Designing a minibinder against a Streptomyces SLOG family protein

The target is a SLOG family protein from Streptomyces: MSDIRRVLVTGSRTWNDEQQIAGALLETLHNSLADGADGILVVHGARPHGPDAQAAEWCAAHDIAAEAHPADRETHGNDADYIRDRHMVAAGADVCLVFVAPCTSGKCRRPKPHNSHDANACAALAADAGIPVRRWTT

The starting binder is: SILLYLARIAAADESKLSPAERRLLEAARRIAEANRGRPENFVVTDEQRAELKRLANEAFRSEGMPTFPDEPTERALLLFVYFILRRAQ

All structures here are predictions, and each effect on binding is judged from a computed interface rather than measured.

Trial 1. Ala12Thr changes a binder loop residue with no steady target contact. Predicted affinity increases greatly, and this becomes the working design. Thr12 makes no lasting contact either, though binder Glu40 gains a hydrogen bond to target Gln19. The effect is presumably indirect.

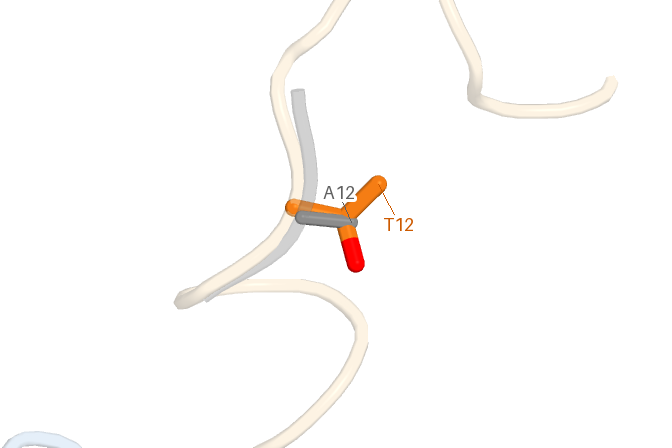
Ala12Thr, with no target residue near enough to draw; close-ups show old side chains gray, new ones orange and target residues blue. Each close-up shows one of several predicted models, with close polar atoms joined by dashes; the text goes by what most predictions agree on, which may be fewer bonds.

Trial 2. Ala7Leu + Ala11Asn + Arg75Tyr + Phe83Val alters the binder's first and fourth helices. On the target, Ala7 touches Leu29, Ala11 touches Leu33 and Ala34, Arg75 meets Ala61 and His62, and Phe83 lies against Leu26, Glu27 and His30. The modelled interface deteriorates sharply. No reliable binding arrangement emerges, and no single substitution can be blamed.

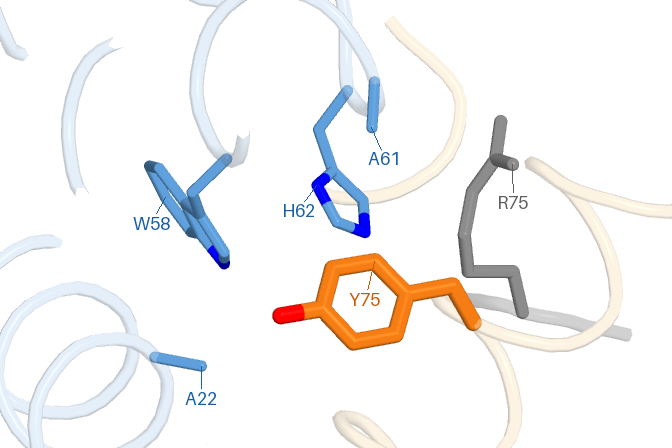
Arg75Tyr beside target Ala22, Trp58, Ala61 and His62.

Trial 3. Phe83Tyr adds a hydroxyl to the binder ring resting on target Leu26, Glu27 and His30. Predicted affinity decreases steeply. Tyr83 keeps those neighbours and hydrogen-bonds to His30, but binder Glu40 loses target Gln19 and binder Tyr82 leaves target Gly23. Accommodating the hydroxyl may cost more than its bond returns.

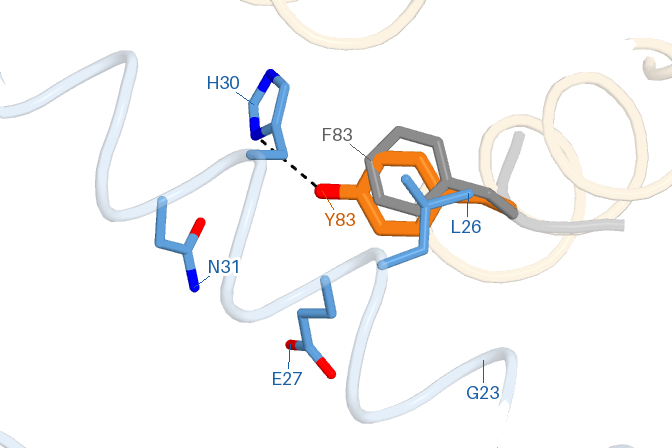
Phe83Tyr with target Leu26, Glu27 and His30.

Trial 4. Leu79Phe + Tyr82Leu + Phe83Val + Arg86Trp reworks the binder's fourth helix. Leu79 contacts target Ala22, Leu26, Trp58 and His62; Tyr82 covers Gln19 and Gly23; Phe83 covers Leu26, Glu27 and His30; and Arg86 touches Trp136. The modelled interface deteriorates severely, leaving the binder's placement uncertain. Rearranging so much bulk probably spoils the helix's fit.

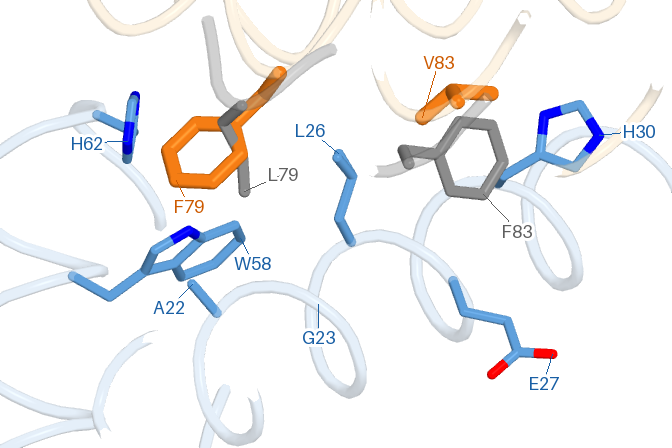
Leu79Phe and Phe83Val near target Leu26, His30 and Trp58.

Trial 5. Ala7Tyr + Ala76Gln + Leu79Arg replaces binder residues that touch target Leu29, graze His62 and fill the patch around Leu26 and Trp58, respectively. There is a large decrease in predicted affinity. The binder shifts: Tyr7 hydrogen-bonds to target His62, Gln76 brushes Asp63, and Arg79 bonds to the Ala61 backbone. Binder Leu3 loses target Leu26 and Trp58, so the new polar contacts seem to come at the expense of hydrophobic packing.

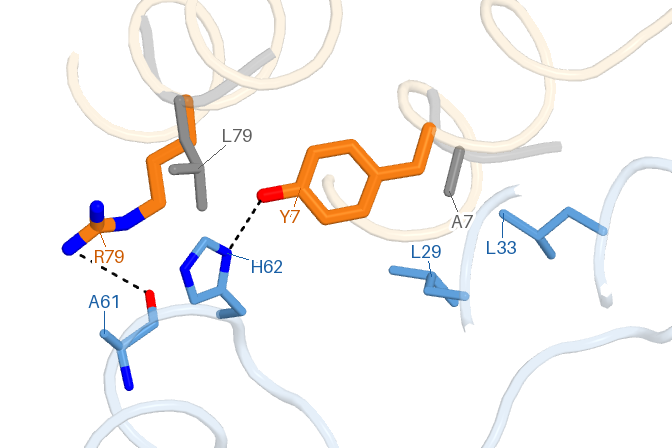
Leu79Arg and Ala7Tyr near target Leu29, Ala61 and His62, with the old binder laid onto the new pose.

Trial 6. Tyr82Glu swaps the binder ring lying over target Gln19 and Gly23 for a carboxylate. The modelled interface deteriorates markedly, and no dependable placement is found. Glycine leaves the target's helix backbone exposed, a surface that a flat ring probably covers better than a charged group does.

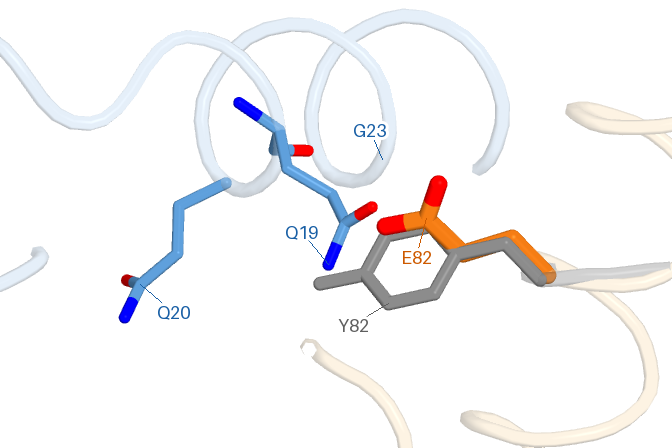
Tyr82Glu laid onto the earlier pose, beside target Gln19, Gln20 and Gly23.

Trial 7. Ala10His + Arg75Met + Arg87Leu changes the binder's Ala10, whose backbone hydrogen-bonds to target His30; Arg75, which bonds to the Ala61 backbone and leans on His62; and Arg87, which grazes His30 and Asn31. Predicted affinity decreases substantially. His10 packs and bonds with His30, but Met75 only skims its neighbours and Leu87 has no steady partner. Losing Arg75's hydrogen bond may contribute, though it is not tested alone.

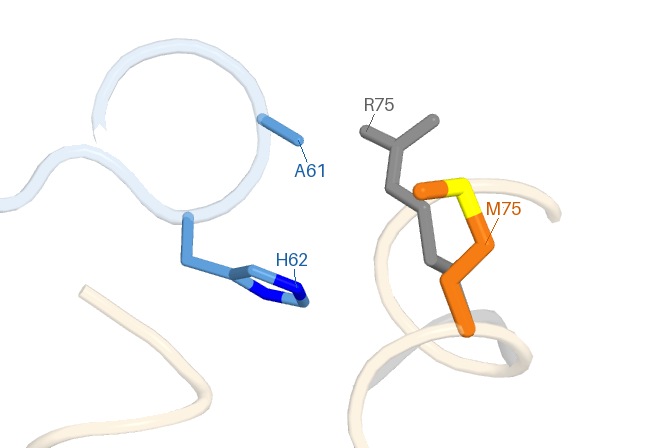
Arg75Met beside target Ala61 and His62.

Trial 8. Lys53Ile + Leu79Ala + Arg87Gln alters the binder's non-contacting Lys53, its Leu79 against target Ala22, Leu26, Trp58 and His62, and its Arg87 at the edge of His30. Predicted affinity is essentially unchanged, and the working design stays. Ile53 makes no contact, while Ala79 and Gln87 touch only lightly. Leu79 therefore looks dispensable, unless the other substitutions compensate. Binder Glu40 and Tyr82 lose the same contacts as in trial 3, so those losses alone hardly explain that result.

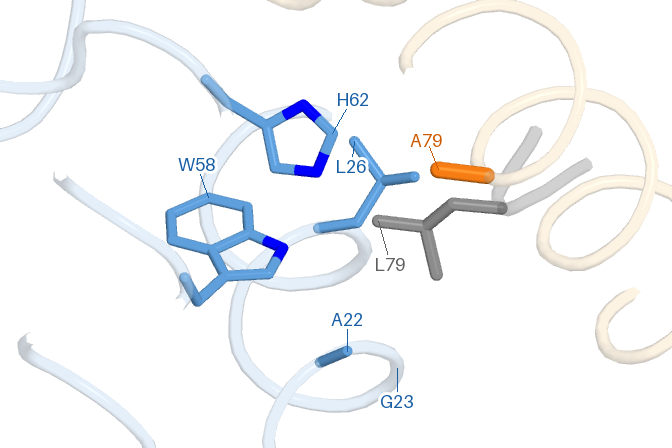
Leu79Ala near target Ala22, Leu26, Trp58 and His62.

Trial 9. Ser1Thr + Ala11Val + Phe80Trp + Arg86Glu changes binder residues that respectively hydrogen-bond to the target's His62 backbone, nestle against Leu33 and Ala34, graze Leu26 and touch Trp136. The modelled interface deteriorates badly, with no convincing complex. Crowding at position 11 is one possibility, as is repulsion between binder Glu86 and the acidic target.

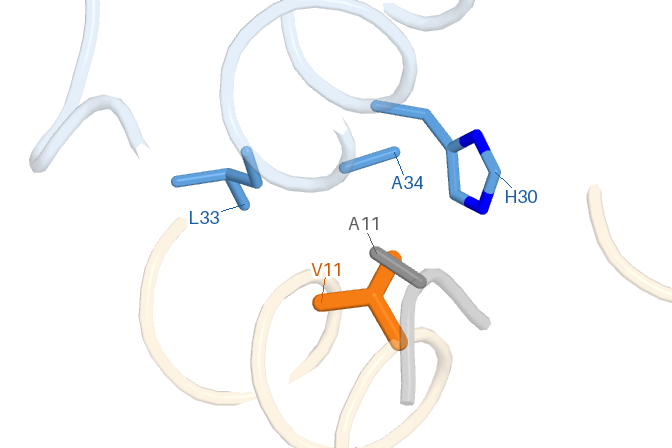
Ala11Val beside target His30, Leu33 and Ala34.

Trial 10. Leu3Pro + Leu4Ile + Arg8Asp + Phe83Tyr revisits the binder's ring at target His30 and alters its first helix. There, Leu3 contacts target Leu26, Trp58 and His62, Leu4 contacts Leu29 and Leu33, and Arg8 lies along Leu33 and bonds to the Asp38 backbone. A steep decrease in predicted affinity follows, and the binder finds no settled position. Tyr83 is already unfavourable alone; proline may also distort the helix, and aspartate cannot donate arginine's hydrogen bond.

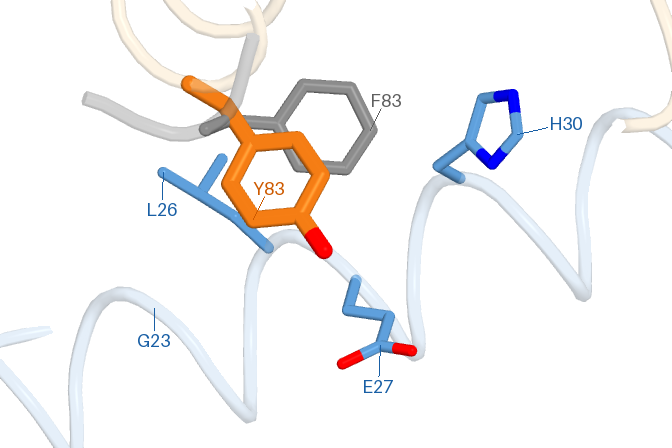
Phe83Tyr among target Gly23, Leu26, Glu27 and His30.

Trial 11. Ala11Tyr enlarges the binder methyl group that sits against target Leu33 and Ala34. The modelled interface deteriorates greatly. Tyr11 keeps both contacts and adds packing and a hydrogen bond with target His30, but binder Arg8 comes off Leu33. The helices probably approach too closely here for a large ring.

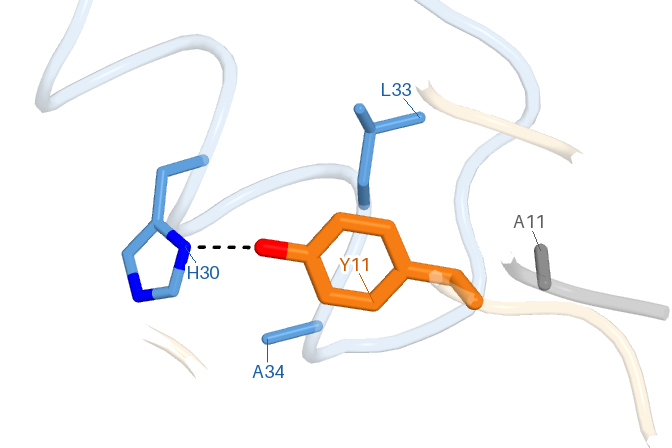
Ala11Tyr with target His30, Leu33 and Ala34, the old binder laid onto the new pose.

Trial 12. Arg8Tyr + Phe42Leu + Phe83Tyr replaces the binder's contact with target Leu33 and Asp38, a loop residue grazing Gln19, and the ring on Leu26, Glu27 and His30. Predicted affinity decreases heavily. Tyr8 loses the backbone bond and only brushes Leu33, Leu42 makes no steady contact, and Tyr83 again bonds to His30. Since Phe83Tyr alone is so costly, little can be concluded about its companions.

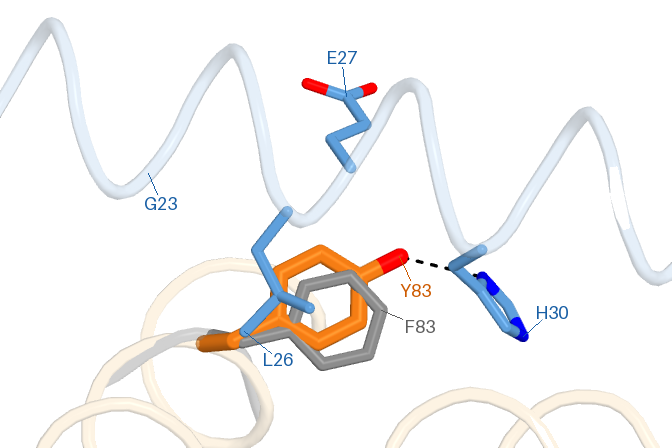
Phe83Tyr next to target Leu26, Glu27 and His30.

Trial 13. Glu14Pro + Glu40Asn + Lys53Ile changes two non-contacting binder residues and Glu40, which hydrogen-bonds to target Gln19 but lies near the like-charged Asp17. The modelled interface improves, and all three substitutions enter the working design. None of the new residues contacts the target steadily. Relief of charge repulsion or a stiffer loop at Pro14 could be responsible; either way, the Gln19 bond appears expendable.

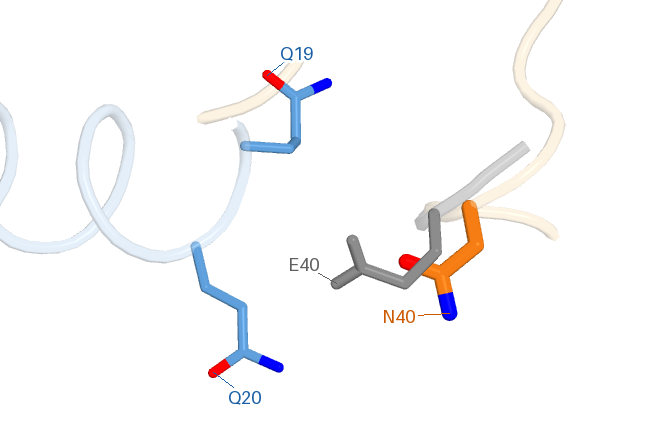
Glu40Asn near target Gln19 and Gln20.

Trial 14. Leu3Ile + Arg8Ala + Phe42His + Leu79Met alters binder Leu3 and Leu79, which share target Leu26 and Trp58, along with Arg8 at Leu33 and Asp38 and Phe42 near Gln19. Predicted affinity decreases drastically, and the docking becomes unreliable. Because position 79 appears tolerant, reshaping Leu3 and truncating Arg8 are likelier causes, though neither is isolated.

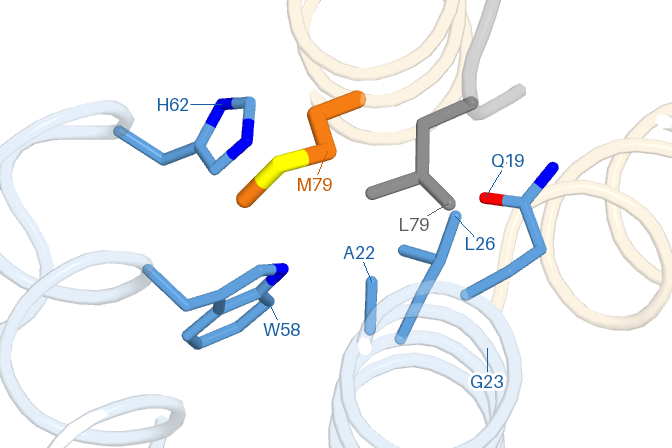
Leu79Met laid onto the earlier pose, near target Ala22, Leu26 and Trp58.

Trial 15. Phe83Tyr is tried alone on the updated working design, where the binder ring still lies on target Leu26, Glu27 and His30. Once more the modelled interface deteriorates sharply. Tyr83 and binder Arg87 both hydrogen-bond to His30, while binder Arg75 loses a salt bridge to target Glu57. The repeated penalty suggests that the hydroxyl itself is poorly suited here.

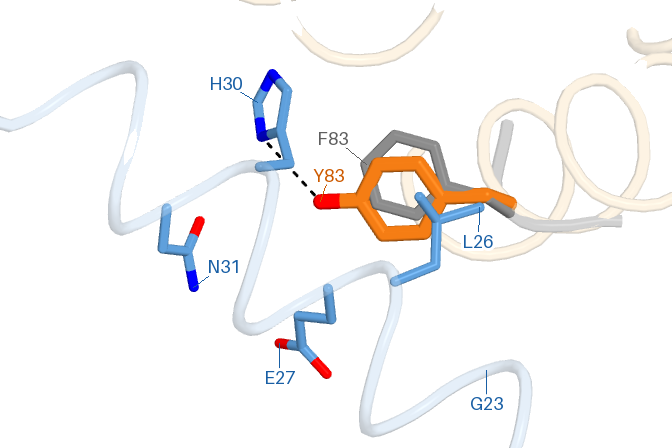
Phe83Tyr with target Leu26, Glu27, His30 and Asn31.

Trial 16. Leu4Thr + Ala7Met + Asn40Asp + Leu79Gly changes binder Leu4 on target Leu33, Ala7 on Leu29, the non-contacting Asn40, and Leu79 on Ala22, Leu26 and Trp58. Predicted affinity increases, and all four are kept. Thr4 retains Leu33, Met7 spreads across Leu26, Leu29 and His30, and Asp40 and Gly79 make only glancing contacts. Binder Leu3 gains target Leu29, and binder Arg75 and Tyr82 bond to the backbones of target Ala61 and Gln19. Flexible methionine may take over packing on Leu26 as position 79 shrinks, but the credit belongs to the group. Acidic Asp40 also casts some doubt on charge relief as the explanation for trial 13.

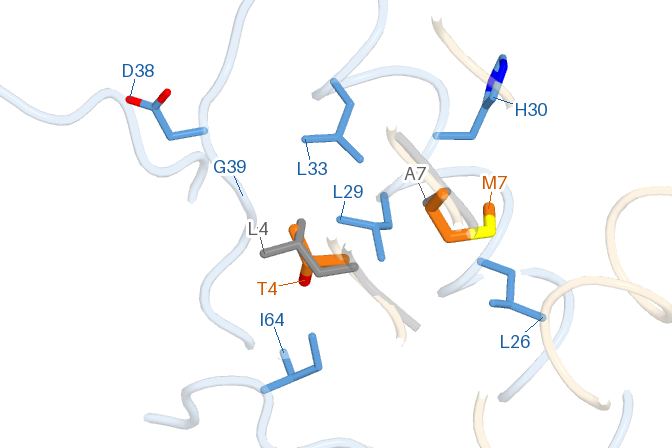
Ala7Met and Leu4Thr beside target Leu26, Leu29, His30 and Leu33.

The best design, with a confidently modelled interface and far higher predicted affinity than the start, carries Leu4Thr + Ala7Met + Ala12Thr + Glu14Pro + Glu40Asp + Lys53Ile + Leu79Gly: SILTYLMRIAATDPSKLSPAERRLLEAARRIAEANRGRPDNFVVTDEQRAELIRLANEAFRSEGMPTFPDEPTERALLGFVYFILRRAQ

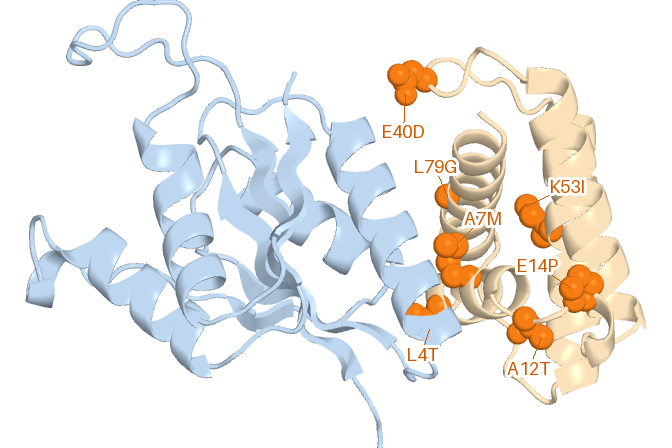
The final complex, with the target pale blue, the binder pale orange and side chains that differ from the start as orange spheres.

The predictions favor a binder whose first and fourth helices cover the target's Leu26, Leu29, His30 and Leu33 and reach Trp58 and His62. Binder Leu3, Met7 and Phe83 supply the hydrophobic centre. Single substitutions give the firmest guidance: keep phenylalanine at 83, a small residue at 11 and a ring rather than an acid at 82. Threonine is favored at 12, although it makes no steady contact.

Around that centre, binder Ser1, Arg8 and Arg75 hydrogen-bond to the target backbone, and Arg86 and Arg87 bond to target Gln20 and His30. Their individual worth is untested, but the models support keeping them, while position 79 can be small. Avoid adding tyrosine at 11 or 83 to reach target His30, since both gain a hydrogen bond yet lower predicted affinity.